The target is the Extradiol ring-cleavage dioxygenase LigAB LigA subunit domain-containing protein from Emcibacter.

Target sequence: MSVNALEAALWQLYLHPGDADSFRSDAASYAADYRVTDKERELLVSVDVMGLIDHGVNSLLVLMAFQTIYGPERLHDYFDIVNAPAA

Starting binder sequence: SEFKKRKKQFLILIEIMLLYVKDKEIKEKIKEVVKKAEKSESREIVAVLFRIGDLIDDILSKKKAKFLSKKEIYKKLDELEKLASQ

Modelled complex:
């Protein structure tokens, strides 16, 4: 389990706008620089909010990465996802 | 500096998140704590700001908020206010 590496990848997106640009251009190439499992890589590349949180990633880091990748104007989408009714 | 850039990034993030907080009393208390954090020169302040953001995220998540009473929120904010005032 490399949740630490996954969280590091999310931190770099927030801290460095160039990394966010790289991710938006080619998320798979960005993720390849981190020692994450195949599942973790899928979660990161797809920006799977609930998958990342359920995997144990700090939810604020997920929010920070989401806002950076998609822009602050889409932050309501993050909360729509997190607050969606359970099935 | 990099420290000042990171602090500013967190302050902007928190201001955006606060737009979603509906409880006026809680919102105003958070704003008060954030103002103290903004004035702080502590090297620990970025960690304090992260914890403030984490608390707001807990408040805005329906699944987490149901386990978080107003009393507990104010207790956490009092603690963060003390840390921000150092």
């Amino acid at each position: 389990m490399s949740v630490n590496a996954l969280e590091a990848a999310l931190w770099q997106l927030y801290l460095h706008p160039g990394d966010a640009d790289s991710f938006r251009s080619d998320a798979a190439s960005y993720a390849a620089d981190y020692r994450v499992t195949d599942k973790e890589r899928e979660l990161l590349v797809s920006v799977d909010v609930m998958g990342l949180i359920d995997h144990g990633v700090n939810s604020l880091l997920v929010l920070m990465a989401f806002q950076t990748i998609y822009g602050p104007e889409r932050l309501h989408d993050y909360f729509d996802i997190v607050n969606a009714p359970a099935a | 500096s990099e420290f000042k850039k990171r602090k500013k990034q967190f302050l902007i993030l928190i201001e955006i998140m606060l737009l979603y907080v509906k409880d006026k009393e809680i919102k105003e208390k958070i704003k008060e704590v954030v103002k103290k954090a903004e004035k702080s020169e502590s090297r620990e302040i970025v960690a304090v700001l992260f914890r403030i953001g984490d608390l707001i995220d807990d408040i805005l998540s329906k699944k987490k908020a149901k386990f978080l009473s107003k009393k507990e929120i104010y207790k956490k904010l009092d603690e963060l206010e003390k840390l921000a005032s150092q």

Every binding result described here came from a structure prediction model, as did the structures themselves; nothing was measured in the laboratory.

## Phe10Arg + Lys64Arg

Each mutant was built on the best design so far, which at this point was the starting design. Phe10, in the binder's helix 1, packed against the target's Trp11, Tyr14 and Met64. Lys64, in helix 4, hydrogen-bonded to the target's Ser59.

Under Phe10Arg + Lys64Arg, the predicted affinity of this binder moved sharply downward. The model no longer settled on a binding arrangement it trusted, so there were no new contacts to read. Lys64Arg kept the positive charge, whereas Phe10Arg put a charge among largely greasy target residues. That may be the costlier change, but the pair was not separated.

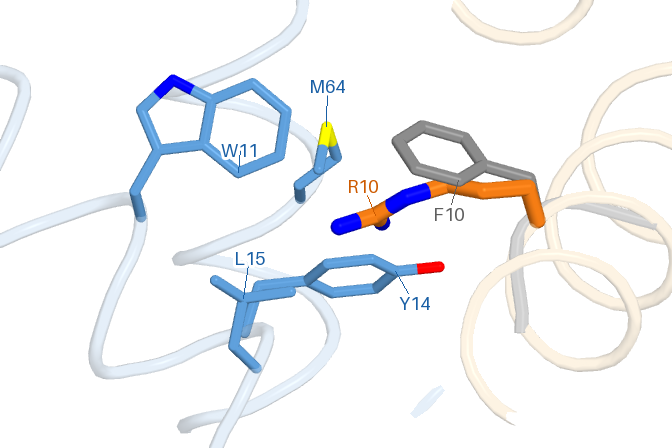
Phe10Arg laid onto the earlier design's pose, with the old side chain gray, the new one orange and target residues Trp11, Tyr14, Leu15 and Met64 blue. Dashes in these pictures mark polar contacts in a single prediction; only those that persist from model to model count as bonds in the text.

## Phe50Leu

Phe50, in the binder's helix 3, packed against the target's Trp11, Asn58, Leu60 and Met64. This mutant swapped its ring for a smaller, nonaromatic side chain.

Phe50Leu within the binding region of the binder strongly disfavored binding to the target, by prediction. Leu50 reached only Asn58 and Leu60, though its backbone gained a hydrogen bond to Asn58. The binder also shifted, and Gln9 lost its hydrogen bonds to the target's Tyr14. Leucine probably left too little bulk to fill the space by Trp11 and Met64.

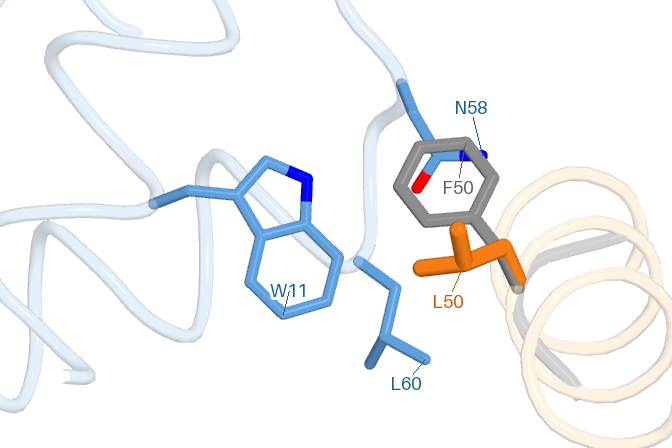
Phe50Leu in its new pose with the old binder laid over it, shown beside target residues Trp11, Asn58 and Leu60.

## Asp57Asn

Asp57, in helix 3 of the binder, hydrogen-bonded to the target's Ser59. Asparagine is nearly the same size but carries no charge.

If I had to sum up the predicted effect of Asp57Asn in a word, it would be neutral. Asn57 still packed against Ser59, though without the hydrogen bond. The pose shifted: binder residue Arg6 moved from the target's Leu15 to Trp11, and Gln9 lost its hydrogen bonds to Tyr14. Asparagine's similar size and polarity may explain why the swap was tolerated. The best design so far was unchanged.

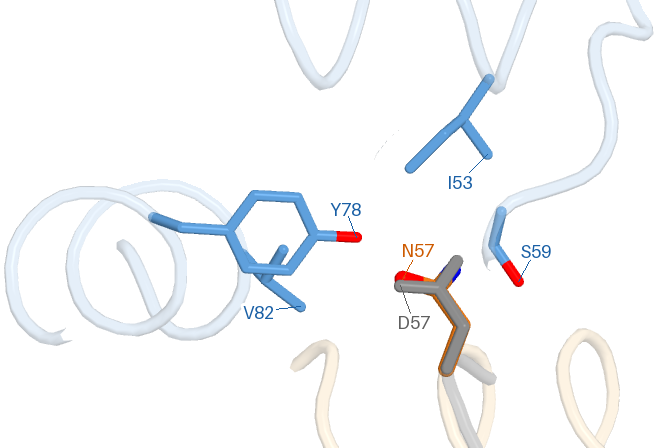
Asp57Asn in its new pose with the old binder laid over it, shown with target residues Ile53, Ser59, Tyr78 and Val82.

## Tyr20Phe

Tyr20, in helix 1 of the binder, packed against the target's Leu75 and His76, and its side chain hydrogen-bonded to the backbone of His76. Phenylalanine keeps the ring but drops the hydroxyl.

Here is the call for Tyr20Phe: predicted binding was flat. Phe20 held the packing on Leu75 and His76 and lost the hydrogen bond. The retained ring packing probably did enough that the missing bond hardly mattered.

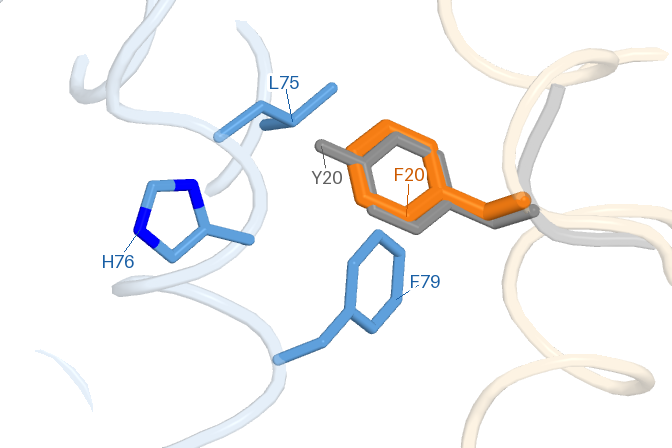
Tyr20Phe beside target residues Leu75, His76 and Phe79.

## Phe10Tyr + Leu13Ile

Both positions lie in the binder's helix 1. Phe10 packed against the target's Trp11, Tyr14 and Met64, while Leu13 packed against Met64.

The binder bearing Phe10Tyr + Leu13Ile was predicted to engage the target less tightly than the best design so far did. Yet Tyr10 kept all three of Phe10's partners, and Ile13 added Leu63 and Gln67 to Met64. The contacts therefore do not explain the loss. Tyrosine's added hydroxyl may sit poorly in greasy surroundings, but the two mutations were not tested apart.

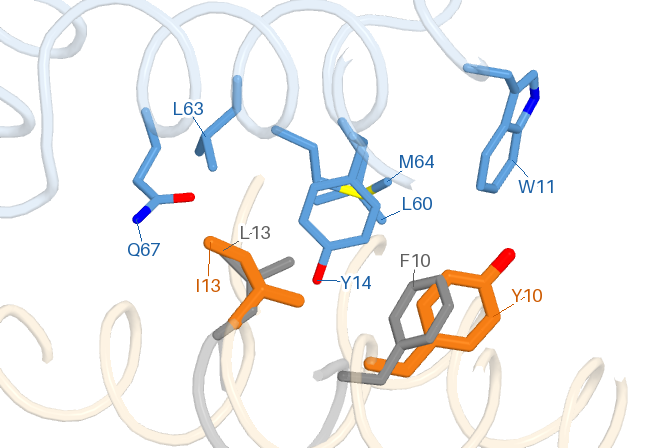
Phe10Tyr and Leu13Ile among target residues Trp11, Tyr14, Leu60, Leu63, Met64 and Gln67.

## Leu60Ile

Leu60, in the binder's helix 3, packed against the target's Phe79, and its backbone hydrogen-bonded to Asn83. Isoleucine has the same number of atoms, branched closer to the backbone.

Leu60Ile, applied to this binder, yielded a looser predicted binder of the target. Ile60 packed against Phe79 and also Val82, but the backbone hydrogen bond to Asn83 was gone. Elsewhere, binder residue Phe10 lost its contact with the target's Tyr14. The different branching may have disturbed the fit, despite equal greasiness.

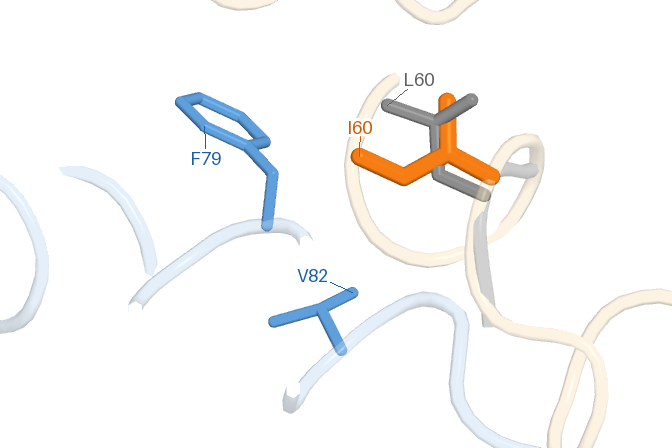
Leu60Ile in its new pose with the old binder laid over it, shown beside target residues Phe79 and Val82.

## Arg6Trp

Arg6, near the start of the binder's helix 1, packed against the target's Leu15. Tryptophan replaced a long charged chain with a broad aromatic one.

Under Arg6Trp, the predicted affinity of this binder moved downward. Trp6 touched both Trp11 and Leu15 of the target, a local gain. However, the whole pose shifted, Gln9 lost its hydrogen bonds to Tyr14, and Phe10 lost its packing there too. The bulky ring was probably accommodated only at its neighbors' expense.

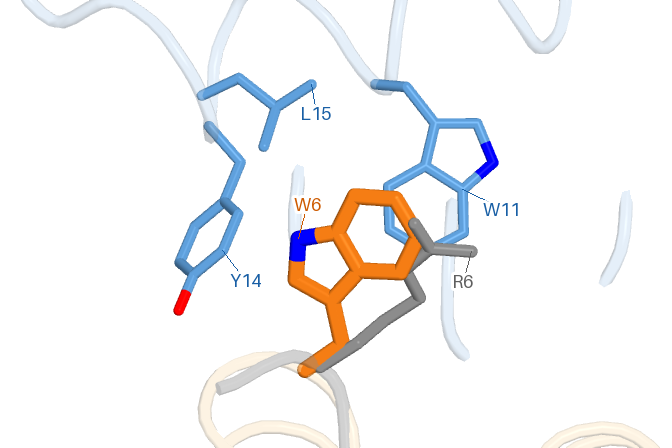
Arg6Trp in its new pose with the old binder laid over it, shown with target residues Trp11, Tyr14 and Leu15.

## Gln9Arg + Phe50Asn

Gln9, in the binder's helix 1, packed on the target's Tyr14 and formed two hydrogen bonds with it: one from Gln9's backbone, and one from its side chain to Tyr14's backbone. Phe50, in helix 3, packed against Trp11, Asn58, Leu60 and Met64.

Gln9Arg + Phe50Asn within the binding region of the binder strongly disfavored binding to the target, as modelled. Arg9 kept the packing and its backbone's hydrogen bond, but lost the side chain's. Asn50 was left with a faint contact to Leu60. Small, polar asparagine was likely a poor substitute for a greasy ring, though Gln9Arg may have contributed.

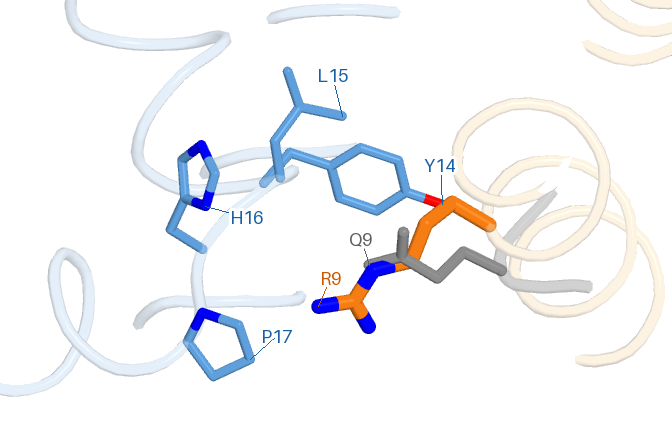
Gln9Arg beside target residues Tyr14, Leu15, His16 and Pro17.

## Leu60Lys

This mutant returned to Leu60 in helix 3, which packed on the target's Phe79 and used its backbone to hydrogen-bond with Asn83. Lysine is longer and positively charged.

If I had to sum up the predicted effect of Leu60Lys in a word, it would be worse, and by a large margin. The model offered no binding arrangement reliable enough to interpret. A likely reason is that a charged group is costly to bury against greasy Phe79.

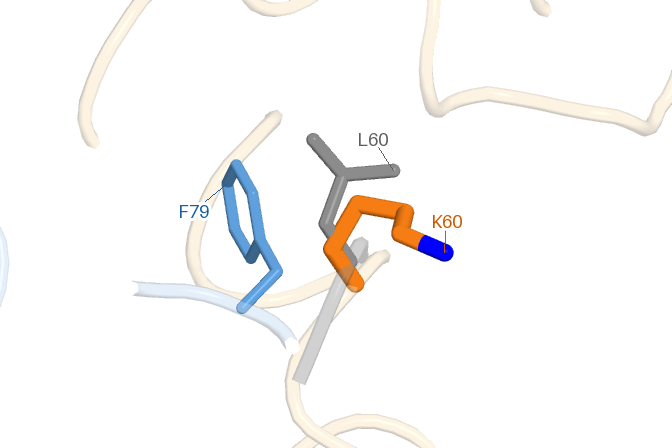
Leu60Lys beside target residue Phe79.

## Phe50His

Phe50, in helix 3, still packed against the target's Trp11, Asn58, Leu60 and Met64. Histidine is also aromatic, but smaller and more polar.

Here is the call for Phe50His: predicted binding was down. His50 touched only Leu60, and binder residue Phe10 lost its contact with Tyr14. An aromatic ring alone seems insufficient here; the size and greasiness of phenylalanine probably matter too.

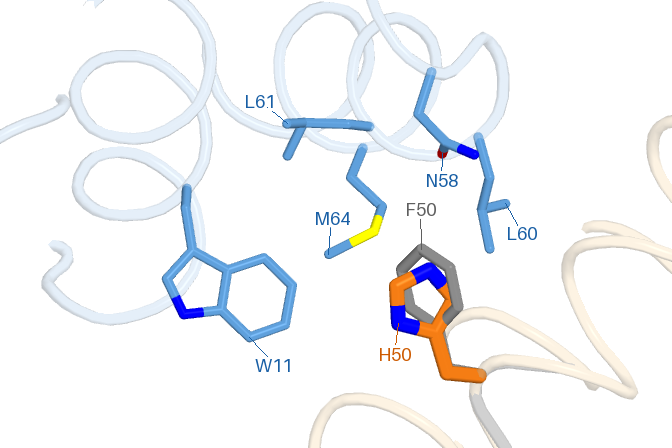
Phe50His among target residues Trp11, Asn58, Leu60, Leu61 and Met64.

## Met17Ser + Tyr20Leu

Both residues sit in the binder's helix 1. Met17 packed against the target's Leu60 and Leu63. Tyr20 packed against Leu75 and His76 and hydrogen-bonded to the backbone of His76.

The binder bearing Met17Ser + Tyr20Leu was predicted to engage the target far less tightly than the best design so far did. No dependable placement on the target emerged. Together the mutations removed a long greasy chain and an aromatic ring, which probably cost much packing, but the share of each is unknown.

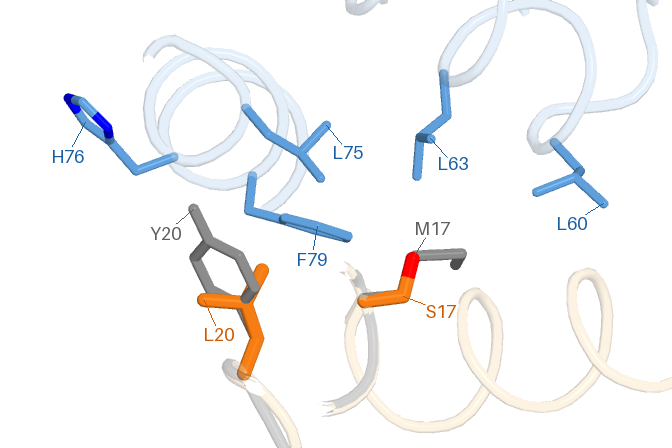
Met17Ser and Tyr20Leu laid onto the earlier design's pose, with target residues Leu60, Leu63, Leu75, His76 and Phe79.

## Phe10Asn + Asp54Phe

Phe10, in helix 1, packed against the target's Trp11, Tyr14 and Met64. Asp54, in the binder's helix 3, made only slight contact with Asn58 and Leu60.

Phe10Asn + Asp54Phe, applied to this binder, yielded a much looser predicted binder of the target. Again the model gave no trustworthy pose. Asparagine lacks the greasy bulk that Phe10 supplied, a plausible cause, but the new ring at position 54 could also have interfered.

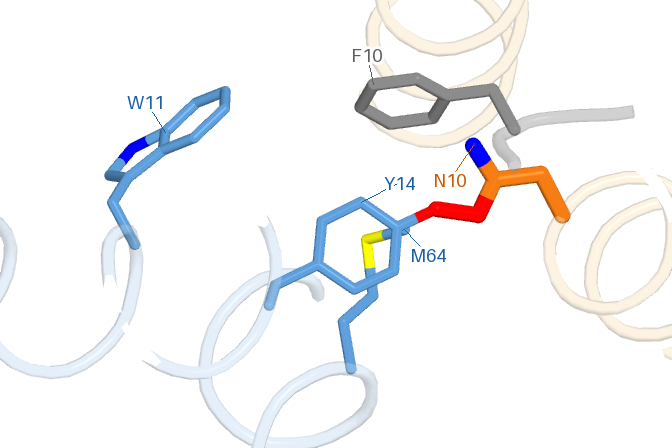
Phe10Asn beside target residues Trp11, Tyr14 and Met64.

## Lys62Ile

Lys62, at the binder's helix 4, packed on the target's Asn83 and hydrogen-bonded to it through its backbone. Isoleucine removes the charge and shortens the chain.

Under Lys62Ile, the predicted affinity of this binder did not move. Ile62 kept both the packing and the backbone hydrogen bond. Since that bond does not involve the side chain, the position probably has little need for lysine's charge.

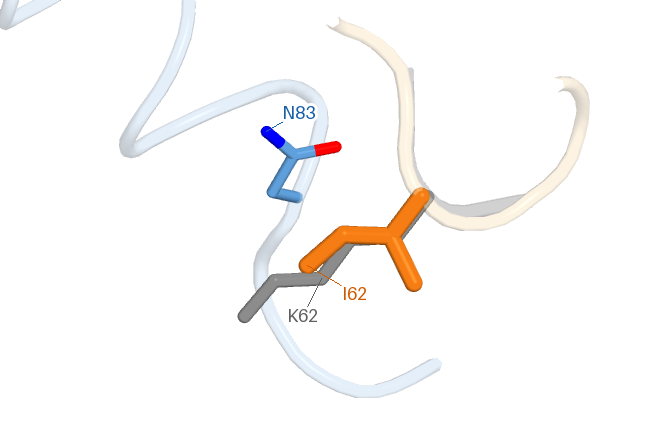
Lys62Ile beside target residue Asn83.

## Ile16Asn

Ile16, in the binder's helix 1, packed against the target's Pro72. Asparagine is polar and less greasy.

Ile16Asn within the binding region of the binder favored binding to the target, by prediction. This mutant became the best design so far, and Asn16 was carried forward. Its contacts with Gln67, Pro72 and Leu75 were only light, so they do not account for the gain. Perhaps a polar side chain simply suits a spot near polar Gln67.

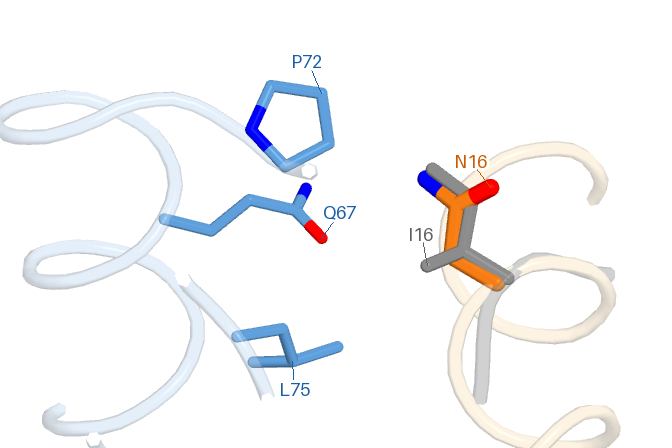
Ile16Asn beside target residues Gln67, Pro72 and Leu75.

## Asn16Phe + Gly53Trp

Built on the Asn16 design, this mutant changed Asn16 in helix 1, which lightly touched the target's Gln67, Pro72 and Leu75, and Gly53 in helix 3, which lightly touched Leu60.

If I had to sum up the predicted effect of Asn16Phe + Gly53Trp in a word, it would be worse, again by a large margin. The model could not place the binder with any assurance. Two large rings replaced two smaller residues, so crowding is a reasonable suspicion, though either could be responsible.

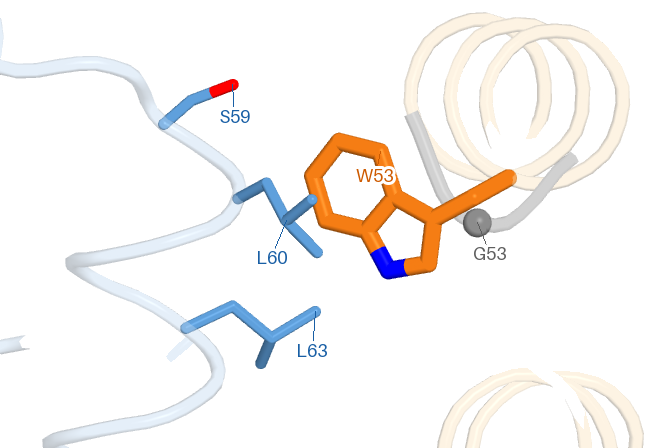
Gly53Trp beside target residues Ser59, Leu60 and Leu63.

## Tyr20Glu + Asp54Asn

In the Asn16 design, Tyr20 of helix 1 packed against the target's Leu75, His76 and Phe79 and hydrogen-bonded to the backbone of His76. Asp54 of helix 3 lightly touched Asn58 and Leu60.

Here is the call for Tyr20Glu + Asp54Asn: predicted binding was flat. Glu20 kept only His76, while Asn54 packed more firmly on Leu60. The gain at position 54 may have offset the loss at position 20, but the pair cannot settle that. The Asn16 design remained the best so far.

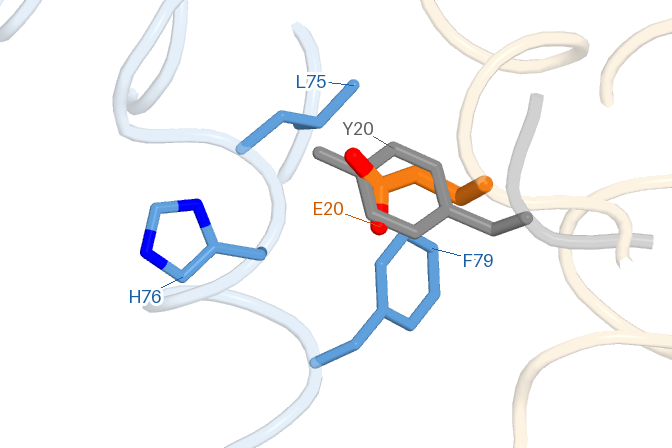
Tyr20Glu beside target residues Leu75, His76 and Phe79.

## Gln9Arg + Lys24Glu

Gln9, in helix 1, packed on the target's Tyr14 and hydrogen-bonded with it through both backbone and side chain. Lys24, in helix 2 of the binder, had no steady contact with the target.

The binder bearing Gln9Arg + Lys24Glu was predicted to engage the target less tightly than the best design so far did. Arg9 kept every Tyr14 contact and added a hydrogen bond to the backbone of Leu15, while Glu24 still touched nothing steadily. The contacts do not explain this result.

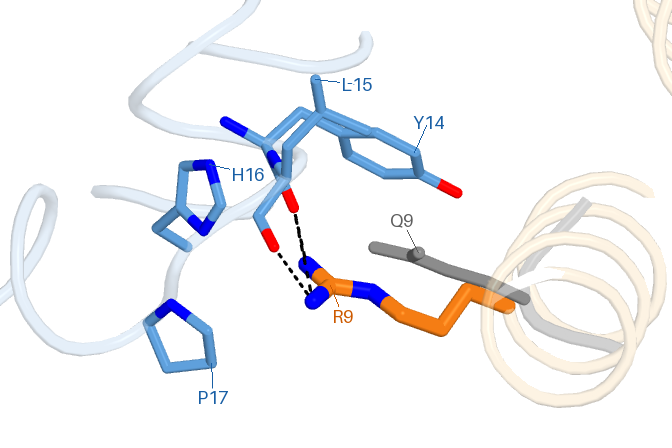
Gln9Arg beside target residues Tyr14, Leu15, His16 and Pro17.

## Val46Leu + Asp57Asn

Val46, in the binder's helix 3, had no steady contact with the target. Asp57, in the same helix, hydrogen-bonded to the target's Ser59.

Val46Leu + Asp57Asn, applied to this binder, yielded a tighter predicted binder of the target. Both mutations were carried forward with Asn16 as the best design so far. Asn57 kept the hydrogen bond to Ser59, and Leu46 remained clear of the target. The listed contacts thus do not explain the gain. Asp57Asn alone had been neutral in the starting design, so the credit stays open.

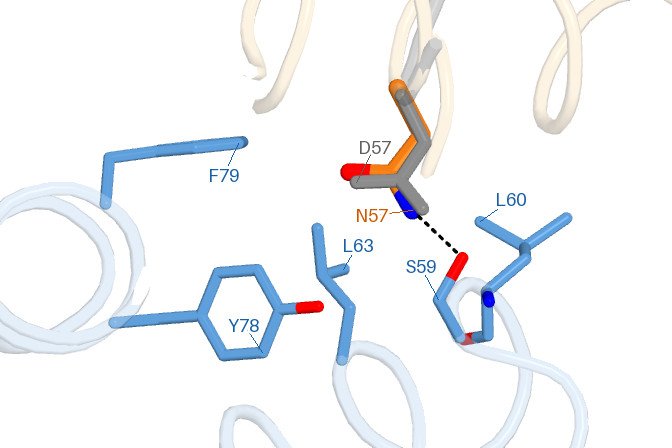
Asp57Asn beside target residues Ser59, Leu60, Leu63, Tyr78 and Phe79.

## Asp54Glu + Ser61Thr

Asp54, in helix 3, made slight contact with the target's Asn58 and Leu60. Ser61, in the loop after that helix, lightly touched Val82 and Asn83.

Under Asp54Glu + Ser61Thr, the predicted affinity of this binder moved upward, and both mutations were kept. Glu54 hydrogen-bonded to Asn58 and packed on Leu60, whereas Thr61's contacts stayed slight. Glutamate's longer chain probably helped it reach the target, although Ser61Thr was not tested separately.

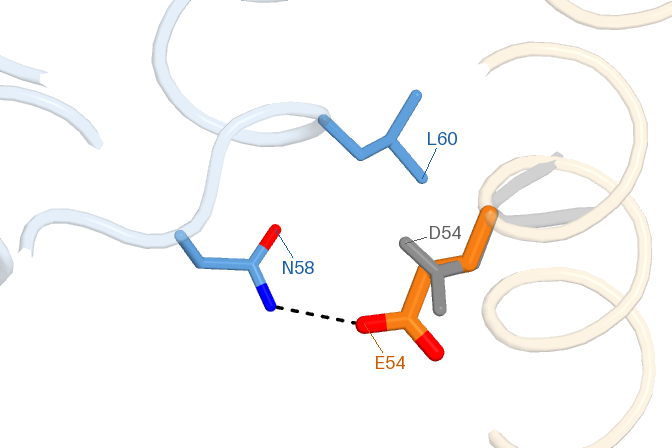
Asp54Glu beside target residues Asn58 and Leu60.

## The final design

The last mutant was the best overall, with a large predicted improvement over the starting design. It carried Ile16Asn, Val46Leu, Asp54Glu, Asp57Asn and Ser61Thr.

Final binder sequence: SEFKKRKKQFLILIENMLLYVKDKEIKEKIKEVVKKAEKSESREILAVLFRIGELINDILTKKKAKFLSKKEIYKKLDELEKLASQ

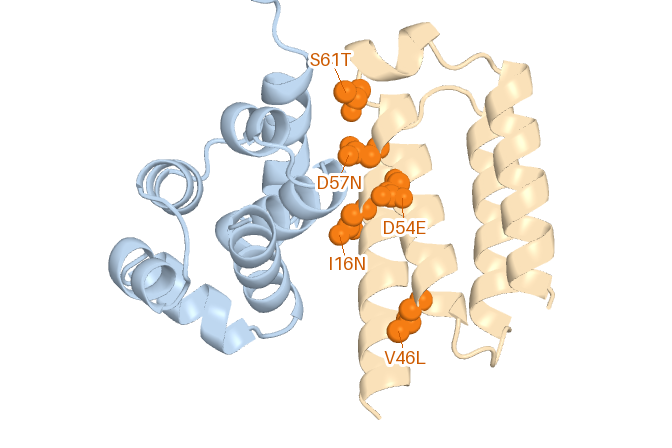
The whole final complex, with the target pale blue, the binder pale orange and the side chains that differ from the start as orange spheres.

## What this target wants from a binder

The predictions favor a greasy core from binder helices 1 and 3. Position 50 has the clearest case: it wants phenylalanine against the target's Trp11, Asn58, Leu60 and Met64, since leucine and histidine alone both weakened predicted binding. Position 60 wants leucine beside Phe79; isoleucine was worse and lysine much worse. Phenylalanine also looks best at position 10, but every replacement there came with a second mutation. Met17 probably adds useful packing, with the same caution.

Around that core, polar residues have their place. Asparagine at position 16 was favored over isoleucine, and in the final design it hydrogen-bonded to the target's Gln67. Glutamate at position 54 reached Asn58, and position 57 accepted either aspartate or asparagine near Ser59. Gln9 is best left alone, as both mutants with arginine there did worse, though neither tested it by itself. Arg6 is also better kept than exchanged for tryptophan.

Some positions were forgiving. Position 62 tolerated isoleucine, and position 20 tolerated phenylalanine; glutamate there was neutral only alongside Asp54Asn. What the predictions advise against is charge or lost bulk in the greasy core, and large rings added where the binder has small residues, although that last warning rests on paired mutations.